Side-chain edits to a nanobody against a Streptomyces N-acetyltransferase domain-containing protein

Target sequence: MTAMQTRHARPDDAAAVAGVHVRSWQVAFSGLVPQHYLDAMTPSREEPAWKTRIAAARWPALGVLVAETEAGIVGFAGFGPSEGIPAIAETGTLYAEPEVWGTGIGKQLMLATMATLERADYTQASNC

Starting nanobody sequence: EVQLVESGGGLVQAGGSLRLSCVASGIDIGLAEHAWYRQPPGNERDWVATIIVGIIKYADSVKGRFTVSRDNAKNTLYLQMNSLEPEDTATYYCWDKMFYIWGQGTLVTVSS

The site on this N-acetyltransferase domain-containing protein spanned helices, strands and loops. From the binder's CDR3, M98 and F99 lay against target W50, Y100 met target G80 and P81, and K97 formed a salt bridge with target E90. CDR1 reached target M41 and R45, CDR2 touched target W25 and V33, and binder Y37, W95 and W102 gathered around target E83. Nothing was tested at the bench, so all structures and binding outcomes here are computed predictions.

The first variant was L31S+I56T. Binder L31 in CDR1 had rested on target M41, while I56 in CDR2 had no lasting contact. Predicted binding was essentially unchanged, and the starting design remained the current lead. The backbone of S31 hydrogen-bonded to target H21 and Y37, perhaps offsetting the lost hydrophobic contact.

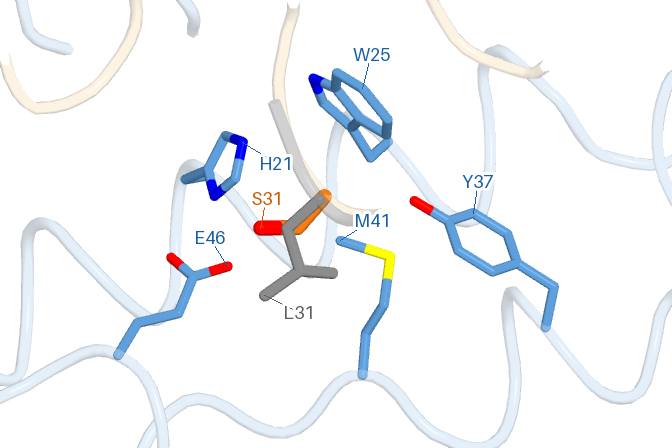
L31S is shown with the old side chain gray, the new one orange, and target H21, Y37 and M41 among the residues in blue. Each close-up shows one of several predicted models, with close polar atoms joined by dashes; a bond that most other predictions lack is treated as absent in the text.

M98L changed a CDR3 residue that had touched target H21, W50, T93 and Y95. The modelled interface improved, making this the current lead. Leucine kept only the contacts with target H21 and W50, so the gain may have come from a less flexible side chain fitting those rings more neatly.

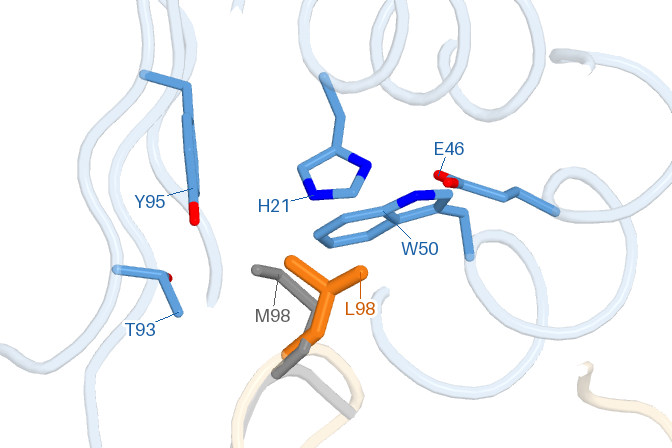
M98L is shown with target H21, W50, T93 and Y95.

In L31Q+V53L, the binder's old leucine had lain against target Y37 and M41, and its valine against target W25 and V33. Computed binding went up sharply, and both edits were carried forward. Q31 touched target M41 and R45 and hydrogen-bonded to target E46 and the T42 backbone, while L53 extended to target F29 and M41. Binder D28, E33 and I52 also gained packing with target R45, W25 and F29, respectively. An amide probably suited the polar patch and a longer aliphatic chain the hydrophobic one, though neither edit was tested alone.

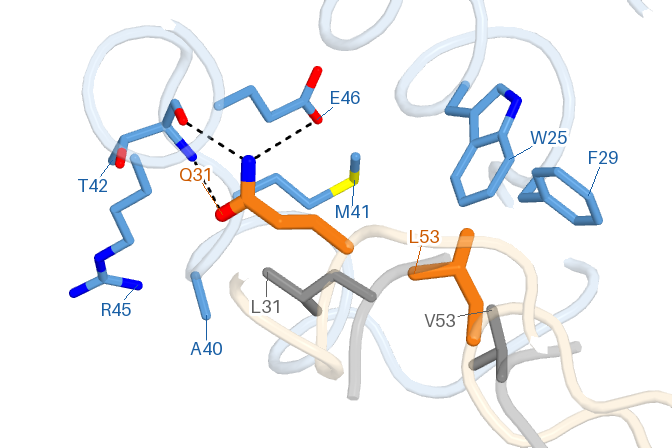
L31Q+V53L is shown with target W25, F29, M41, T42 and E46.

Next came G26H+Y100H. Binder G26 in CDR1 had grazed target A49, and Y100 had contacted target R53, L62, G80 and P81, with a hydrogen bond to the P81 backbone. Predicted binding was much weaker, and the binder could not be placed reliably. Histidine may have filled the tyrosine's space poorly, or CDR1 may have needed glycine's flexibility.

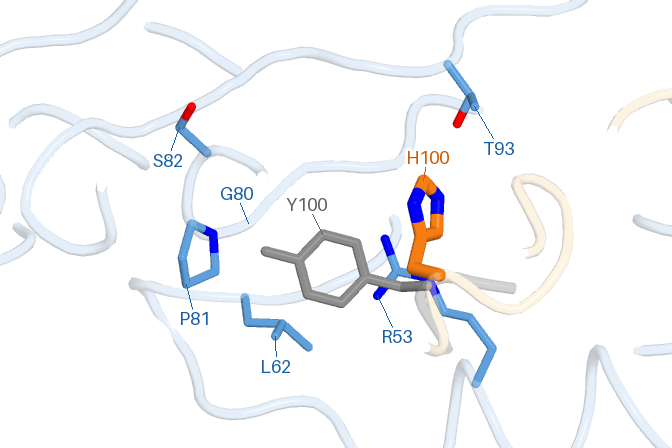
Y100H is overlaid on the earlier pose beside target R53, L62, G80 and P81.

E33N+I55S altered a CDR1 glutamate that had leaned on target W25 and a CDR2 isoleucine that had covered target F29 and V33. The modelled interface deteriorated badly. Neither new residue held a contact. Binder D28 lost its hold on target R45 and Q31 its bond to target T42, although K97 regained its salt bridge with target E90. Stripping cover from the hydrophobic patch plausibly loosened both loops.

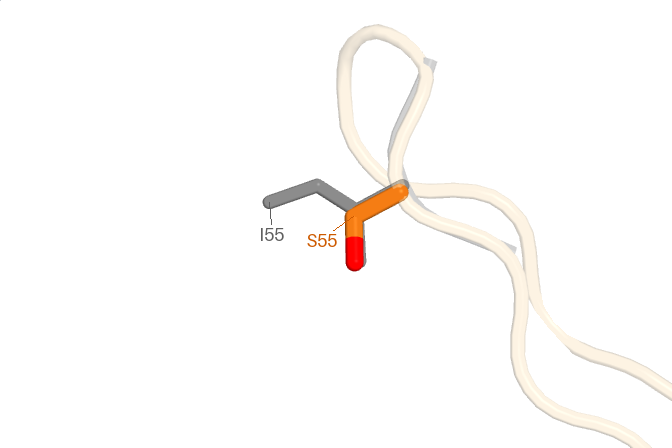
I55S is shown with the old binder overlaid on the new pose.

E33T+Y100R replaced the same glutamate at target W25, along with the tyrosine beside target R53, L62, G80 and P81. Computed binding went down steeply. No dependable pose emerged, leaving no contacts to show which edit was responsible.

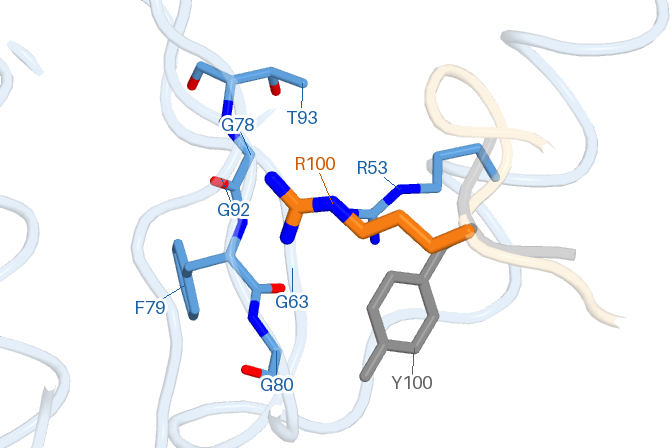
Y100R is overlaid on the earlier pose near target R53, F79 and G80.

I55G+L98I+F99W edited binder I55 at target F29 and V33, L98 at target H21 and W50, and F99 at target E46, A49 and W50. The result was far weaker predicted binding, with an uncertain placement. Removing a hydrophobic side chain, moving a branch point and enlarging a ring could each have spoiled the fit.

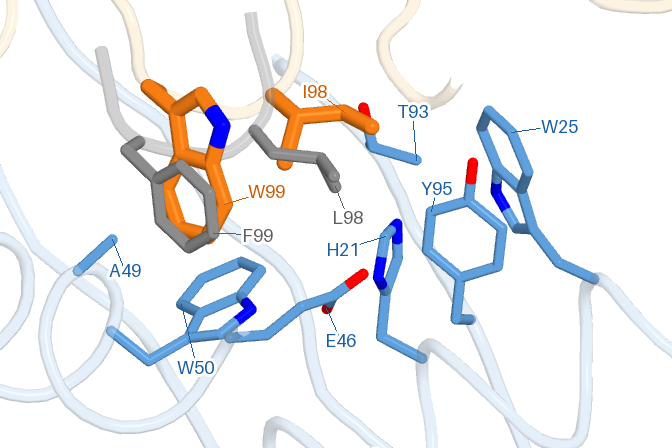
L98I+F99W is shown with target H21, E46, A49 and W50.

Before G26Y+L53F+Y100I, binder G26 had skimmed target A49, L53 had met target W25, F29, V33 and M41, and Y100 had sat by target R53, L62, G80 and P81. The modelled interface deteriorated severely, and no pose could be trusted. The added rings may have been too bulky, or isoleucine too short for position 100.

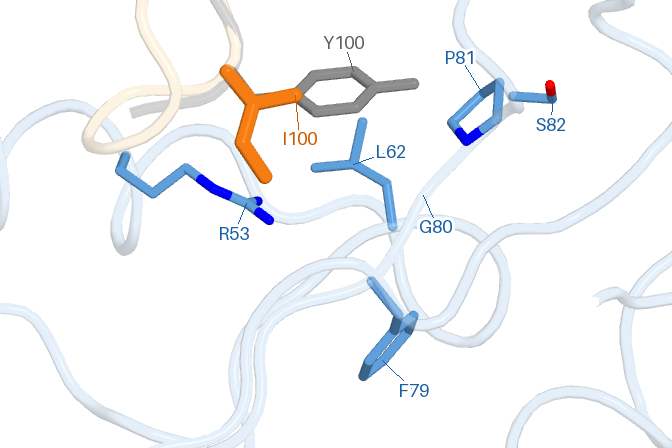
Y100I is overlaid on the earlier pose with target R53, L62, G80 and P81.

In D28Y+A32T+Y100R, binder D28 had formed a salt bridge with target R45, its CDR1 neighbor A32 had brushed target W25, and Y100 had lain along target R53, L62, G80 and P81. Predicted binding was stronger, and this variant became the current lead. Y28 packed against target R45 without the salt bridge, and T32 stayed marginal. R100 gave up target L62, kept the bond to the P81 backbone and paired with target E90, which may have outweighed repulsion from nearby target R53. Binder E33 came off target W25, and K97 off target G92. No single edit can take the credit, but the tolerance of arginine here suggested that E33T had been the liability in E33T+Y100R.

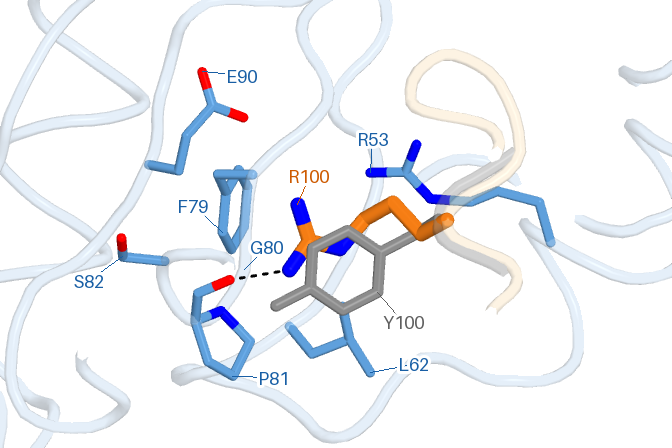
Y100R is shown with target R53, G80, P81 and E90.

I27L+F99Y made two conservative changes, to a CDR1 isoleucine in slight contact with target A49 and to the phenylalanine against target E46, A49 and W50. Computed binding went down a long way, with no credible pose. There may have been no room for tyrosine's hydroxyl, or the leucine may have reshaped CDR1.

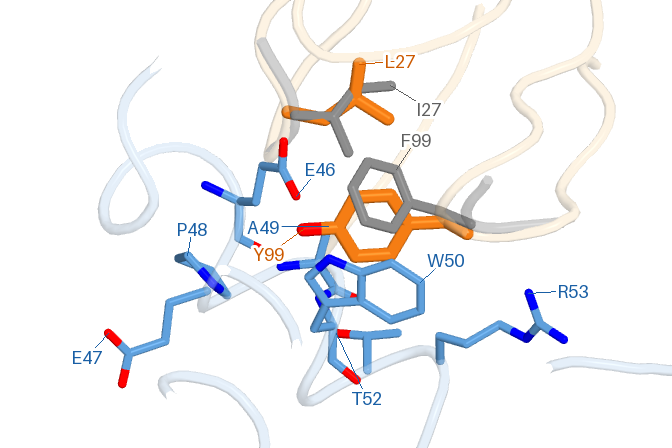
I27L+F99Y is overlaid on the earlier pose by target E46, A49 and W50.

Y28G+L53M+G54L changed binder Y28 at target R45, L53 at target W25, F29 and V33, and G54, which had just reached target Y37. Predicted binding was weaker. M53 kept the leucine's partners and L54 met target V33 and Y37, but G28 hardly touched target R45. Binder I55 lost its packing and R100 its salt bridge. Losing the ring at 28 and crowding CDR2 were both plausible causes.

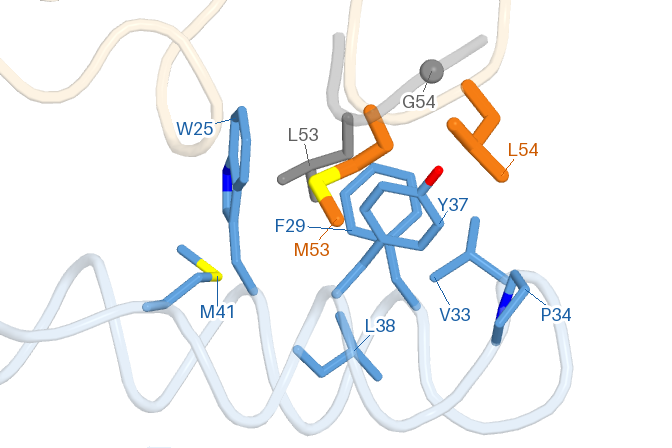
L53M+G54L is shown with target W25, F29, V33 and Y37.

I52F+G54A+I55L stayed within CDR2, where I52 had touched target W25 and F29, G54 had grazed target Y37, and I55 had covered target F29 and V33. The modelled interface deteriorated greatly. The binder shifted, leaving F52 only skimming target W25 and the other two without steady partners, while Q31 lost target M41, T42 and R45. This patch seemed to need the right shape as well as hydrophobicity.

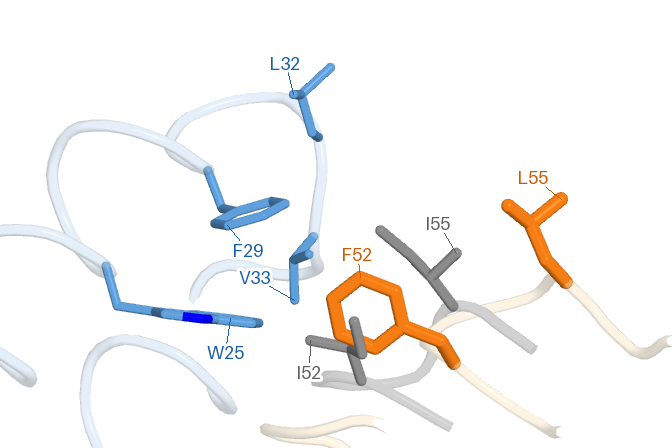
I52F+I55L is shown with target W25, F29, L32 and V33.

I52V+L53K+K97I replaced two binder residues resting on target W25 and F29, plus the lysine paired with target E90. Computed binding went down heavily. In a shifted pose, V52 and I97 met target C128, K53 met target T93, and Q31 lost much of its hold. Putting a charge on the hydrophobic patch while removing a salt bridge probably undermined the original placement.

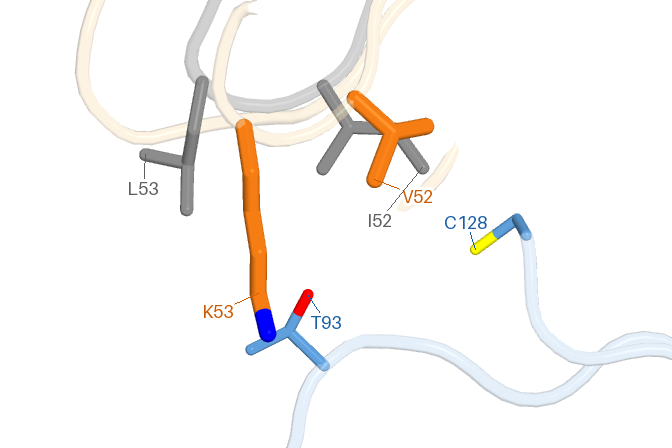
I52V+L53K is shown near target T93 and C128, with the old binder overlaid on the new pose.

G54T gave a side chain to the CDR2 glycine at the edge of target Y37. Computed binding held about level, and the edit was not carried forward. T54 packed against target P34 and Y37, while binder W95 lost a hydrogen bond to target E83. The gain and loss may have cancelled.

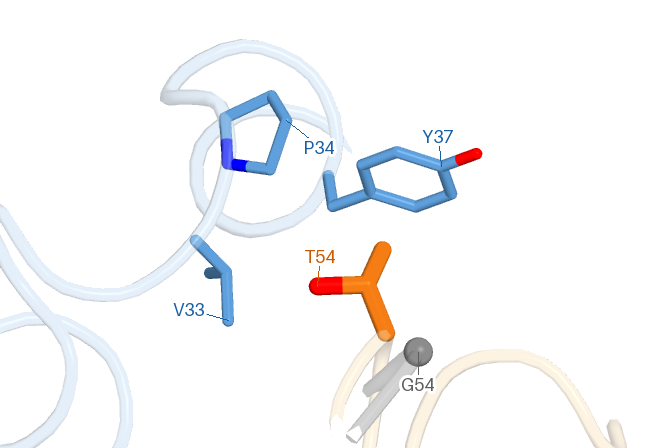
G54T is shown with target V33, P34 and Y37.

I55V+L98A shortened the binder's isoleucine at target F29 and V33 and its leucine at target H21 and W50. That leucine's backbone had also bonded to target R53. Predicted binding was far weaker, and the binder found no convincing position. The smaller side chains likely left gaps at one or both patches.

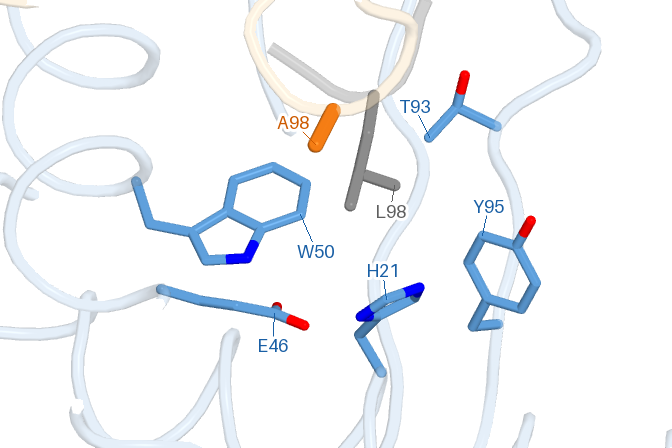
L98A is overlaid on the earlier pose with target H21, W50 and Y95.

W95K+K97D+F99W reworked CDR3, where W95 had packed and hydrogen-bonded with target E83, K97 had paired with target E90, and F99 had met target E46, A49 and W50. The modelled interface deteriorated drastically, leaving no reliable pose. Aspartate would be expected to repel target E90, though either aromatic replacement could also have contributed.

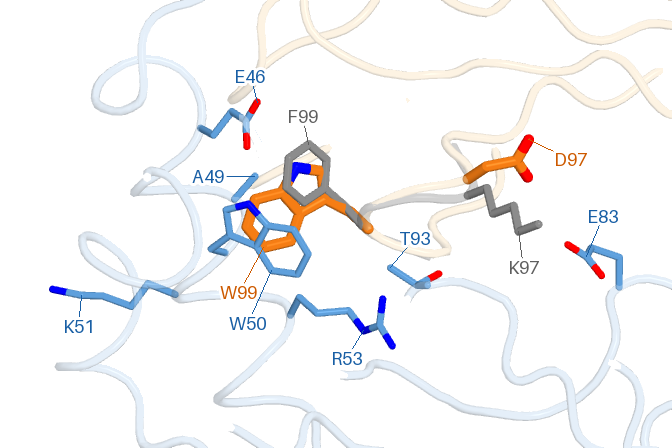
K97D+F99W is overlaid on the earlier pose near target A49, W50, R53 and E83.

L98R+F99L changed the adjacent binder residues that had shared target W50, the first also touching target H21 and the second target E46 and A49. Computed binding went down sharply, and the placement was unresolved. Burying arginine's charge was a likely cost, possibly compounded by losing the phenyl ring.

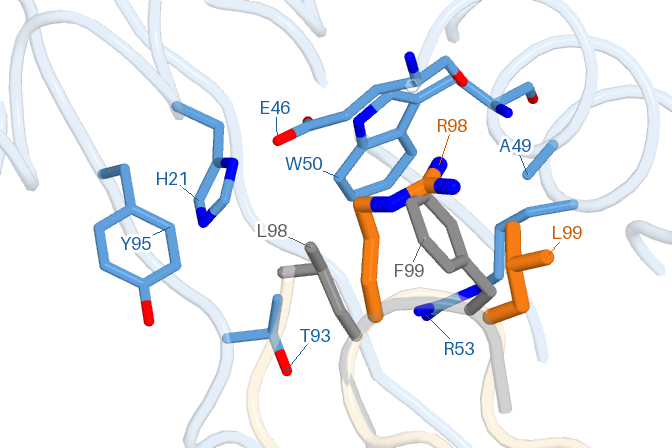
L98R+F99L is overlaid on the earlier pose beside target H21, A49 and W50.

In Q31S+F99M, the binder's glutamine had engaged target M41, T42, R45 and E46, and its phenylalanine target E46, A49 and W50. Predicted binding came out weaker. S31 kept target M41 and E46 and bonded through its backbone to target H21, but missed T42 and R45, while M99 no longer reached target E46. These losses apparently outweighed new packing by binder L53, L98 and R100.

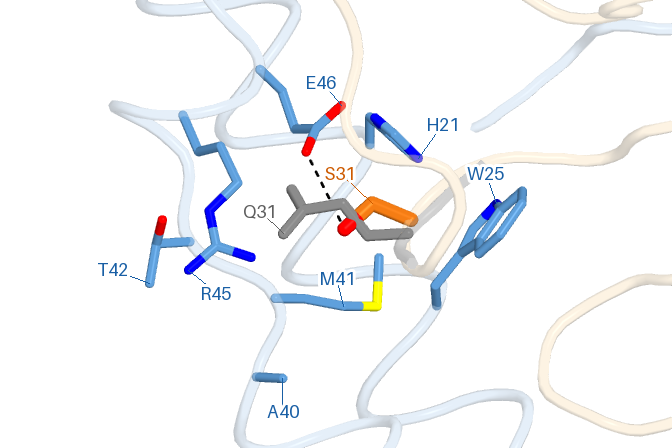
Q31S is shown with target H21, M41, T42, R45 and E46.

T32I+I52T+F99L edited binder T32 at the fringe of target W25, I52 at target W25 and F29, and F99 at target E46, A49 and W50. The modelled interface deteriorated by a wide margin. The pose moved, with I32 on target W25, F29 and Y95, T52 out of steady contact, and L99 on target A49 and W50. Binder Q31 lost its hydrogen bonds. I32 may have taken over the patch vacated at position 52, pulling CDR1 out of register.

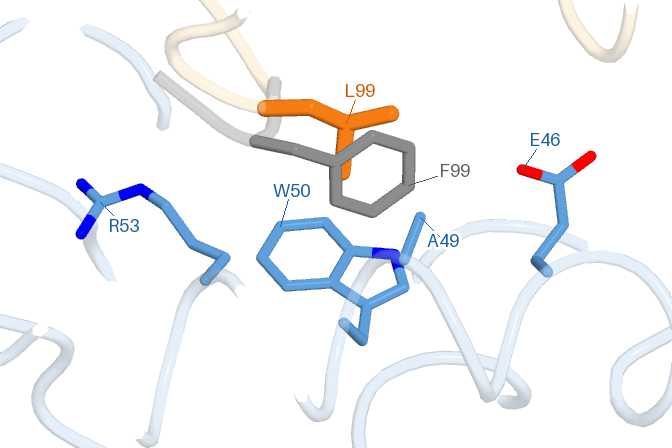
F99L is shown with target E46, A49, W50 and R53.

The best design overall carried D28Y+L31Q+A32T+V53L+M98L+Y100R. Its predicted binding was far stronger than that of the starting nanobody, and its interface was modelled with confidence.

Final sequence: EVQLVESGGGLVQAGGSLRLSCVASGIYIGQTEHAWYRQPPGNERDWVATIILGIIKYADSVKGRFTVSRDNAKNTLYLQMNSLEPEDTATYYCWDKLFRIWGQGTLVTVSS

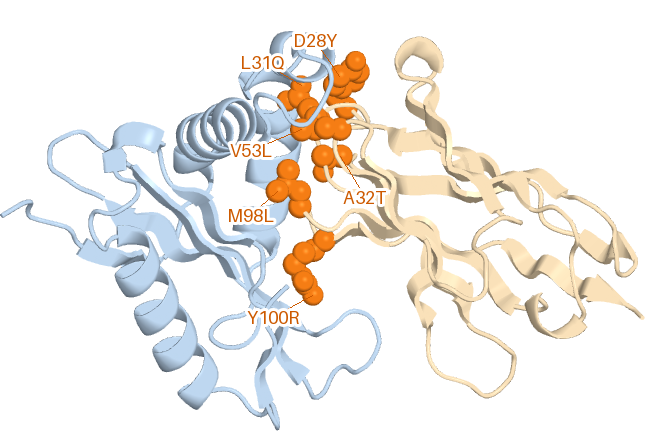
The final complex is shown with the target pale blue, the binder pale orange, and side chains that differ from the start as orange spheres.

The predictions favored a binder that matched both the hydrophobic patches and the polar groups around them. Target W25, F29 and V33 were best served by aliphatic I52, L53 and I55, and the patch around target W50 by L98 and F99. Binder position 31 favored a polar side chain long enough to bond with target E46 and the T42 backbone, with Y28 nearby on target R45. Positive K97 and R100 complemented target E90, while the rings of binder Y37, W95 and W102 lined target E83. Binder position 54 tolerated threonine without benefit.

The predictions disfavored variants that shrank the binder's hydrophobic anchors, put charges at 53 or 98, added rings at 52 or 53, removed the positive charge at 97, or replaced G26, E33 or F99. These cautions all came from combined edits, so they remain tentative for any one position. Among the edits carried forward, only M98L was shown to improve the modelled interface on its own.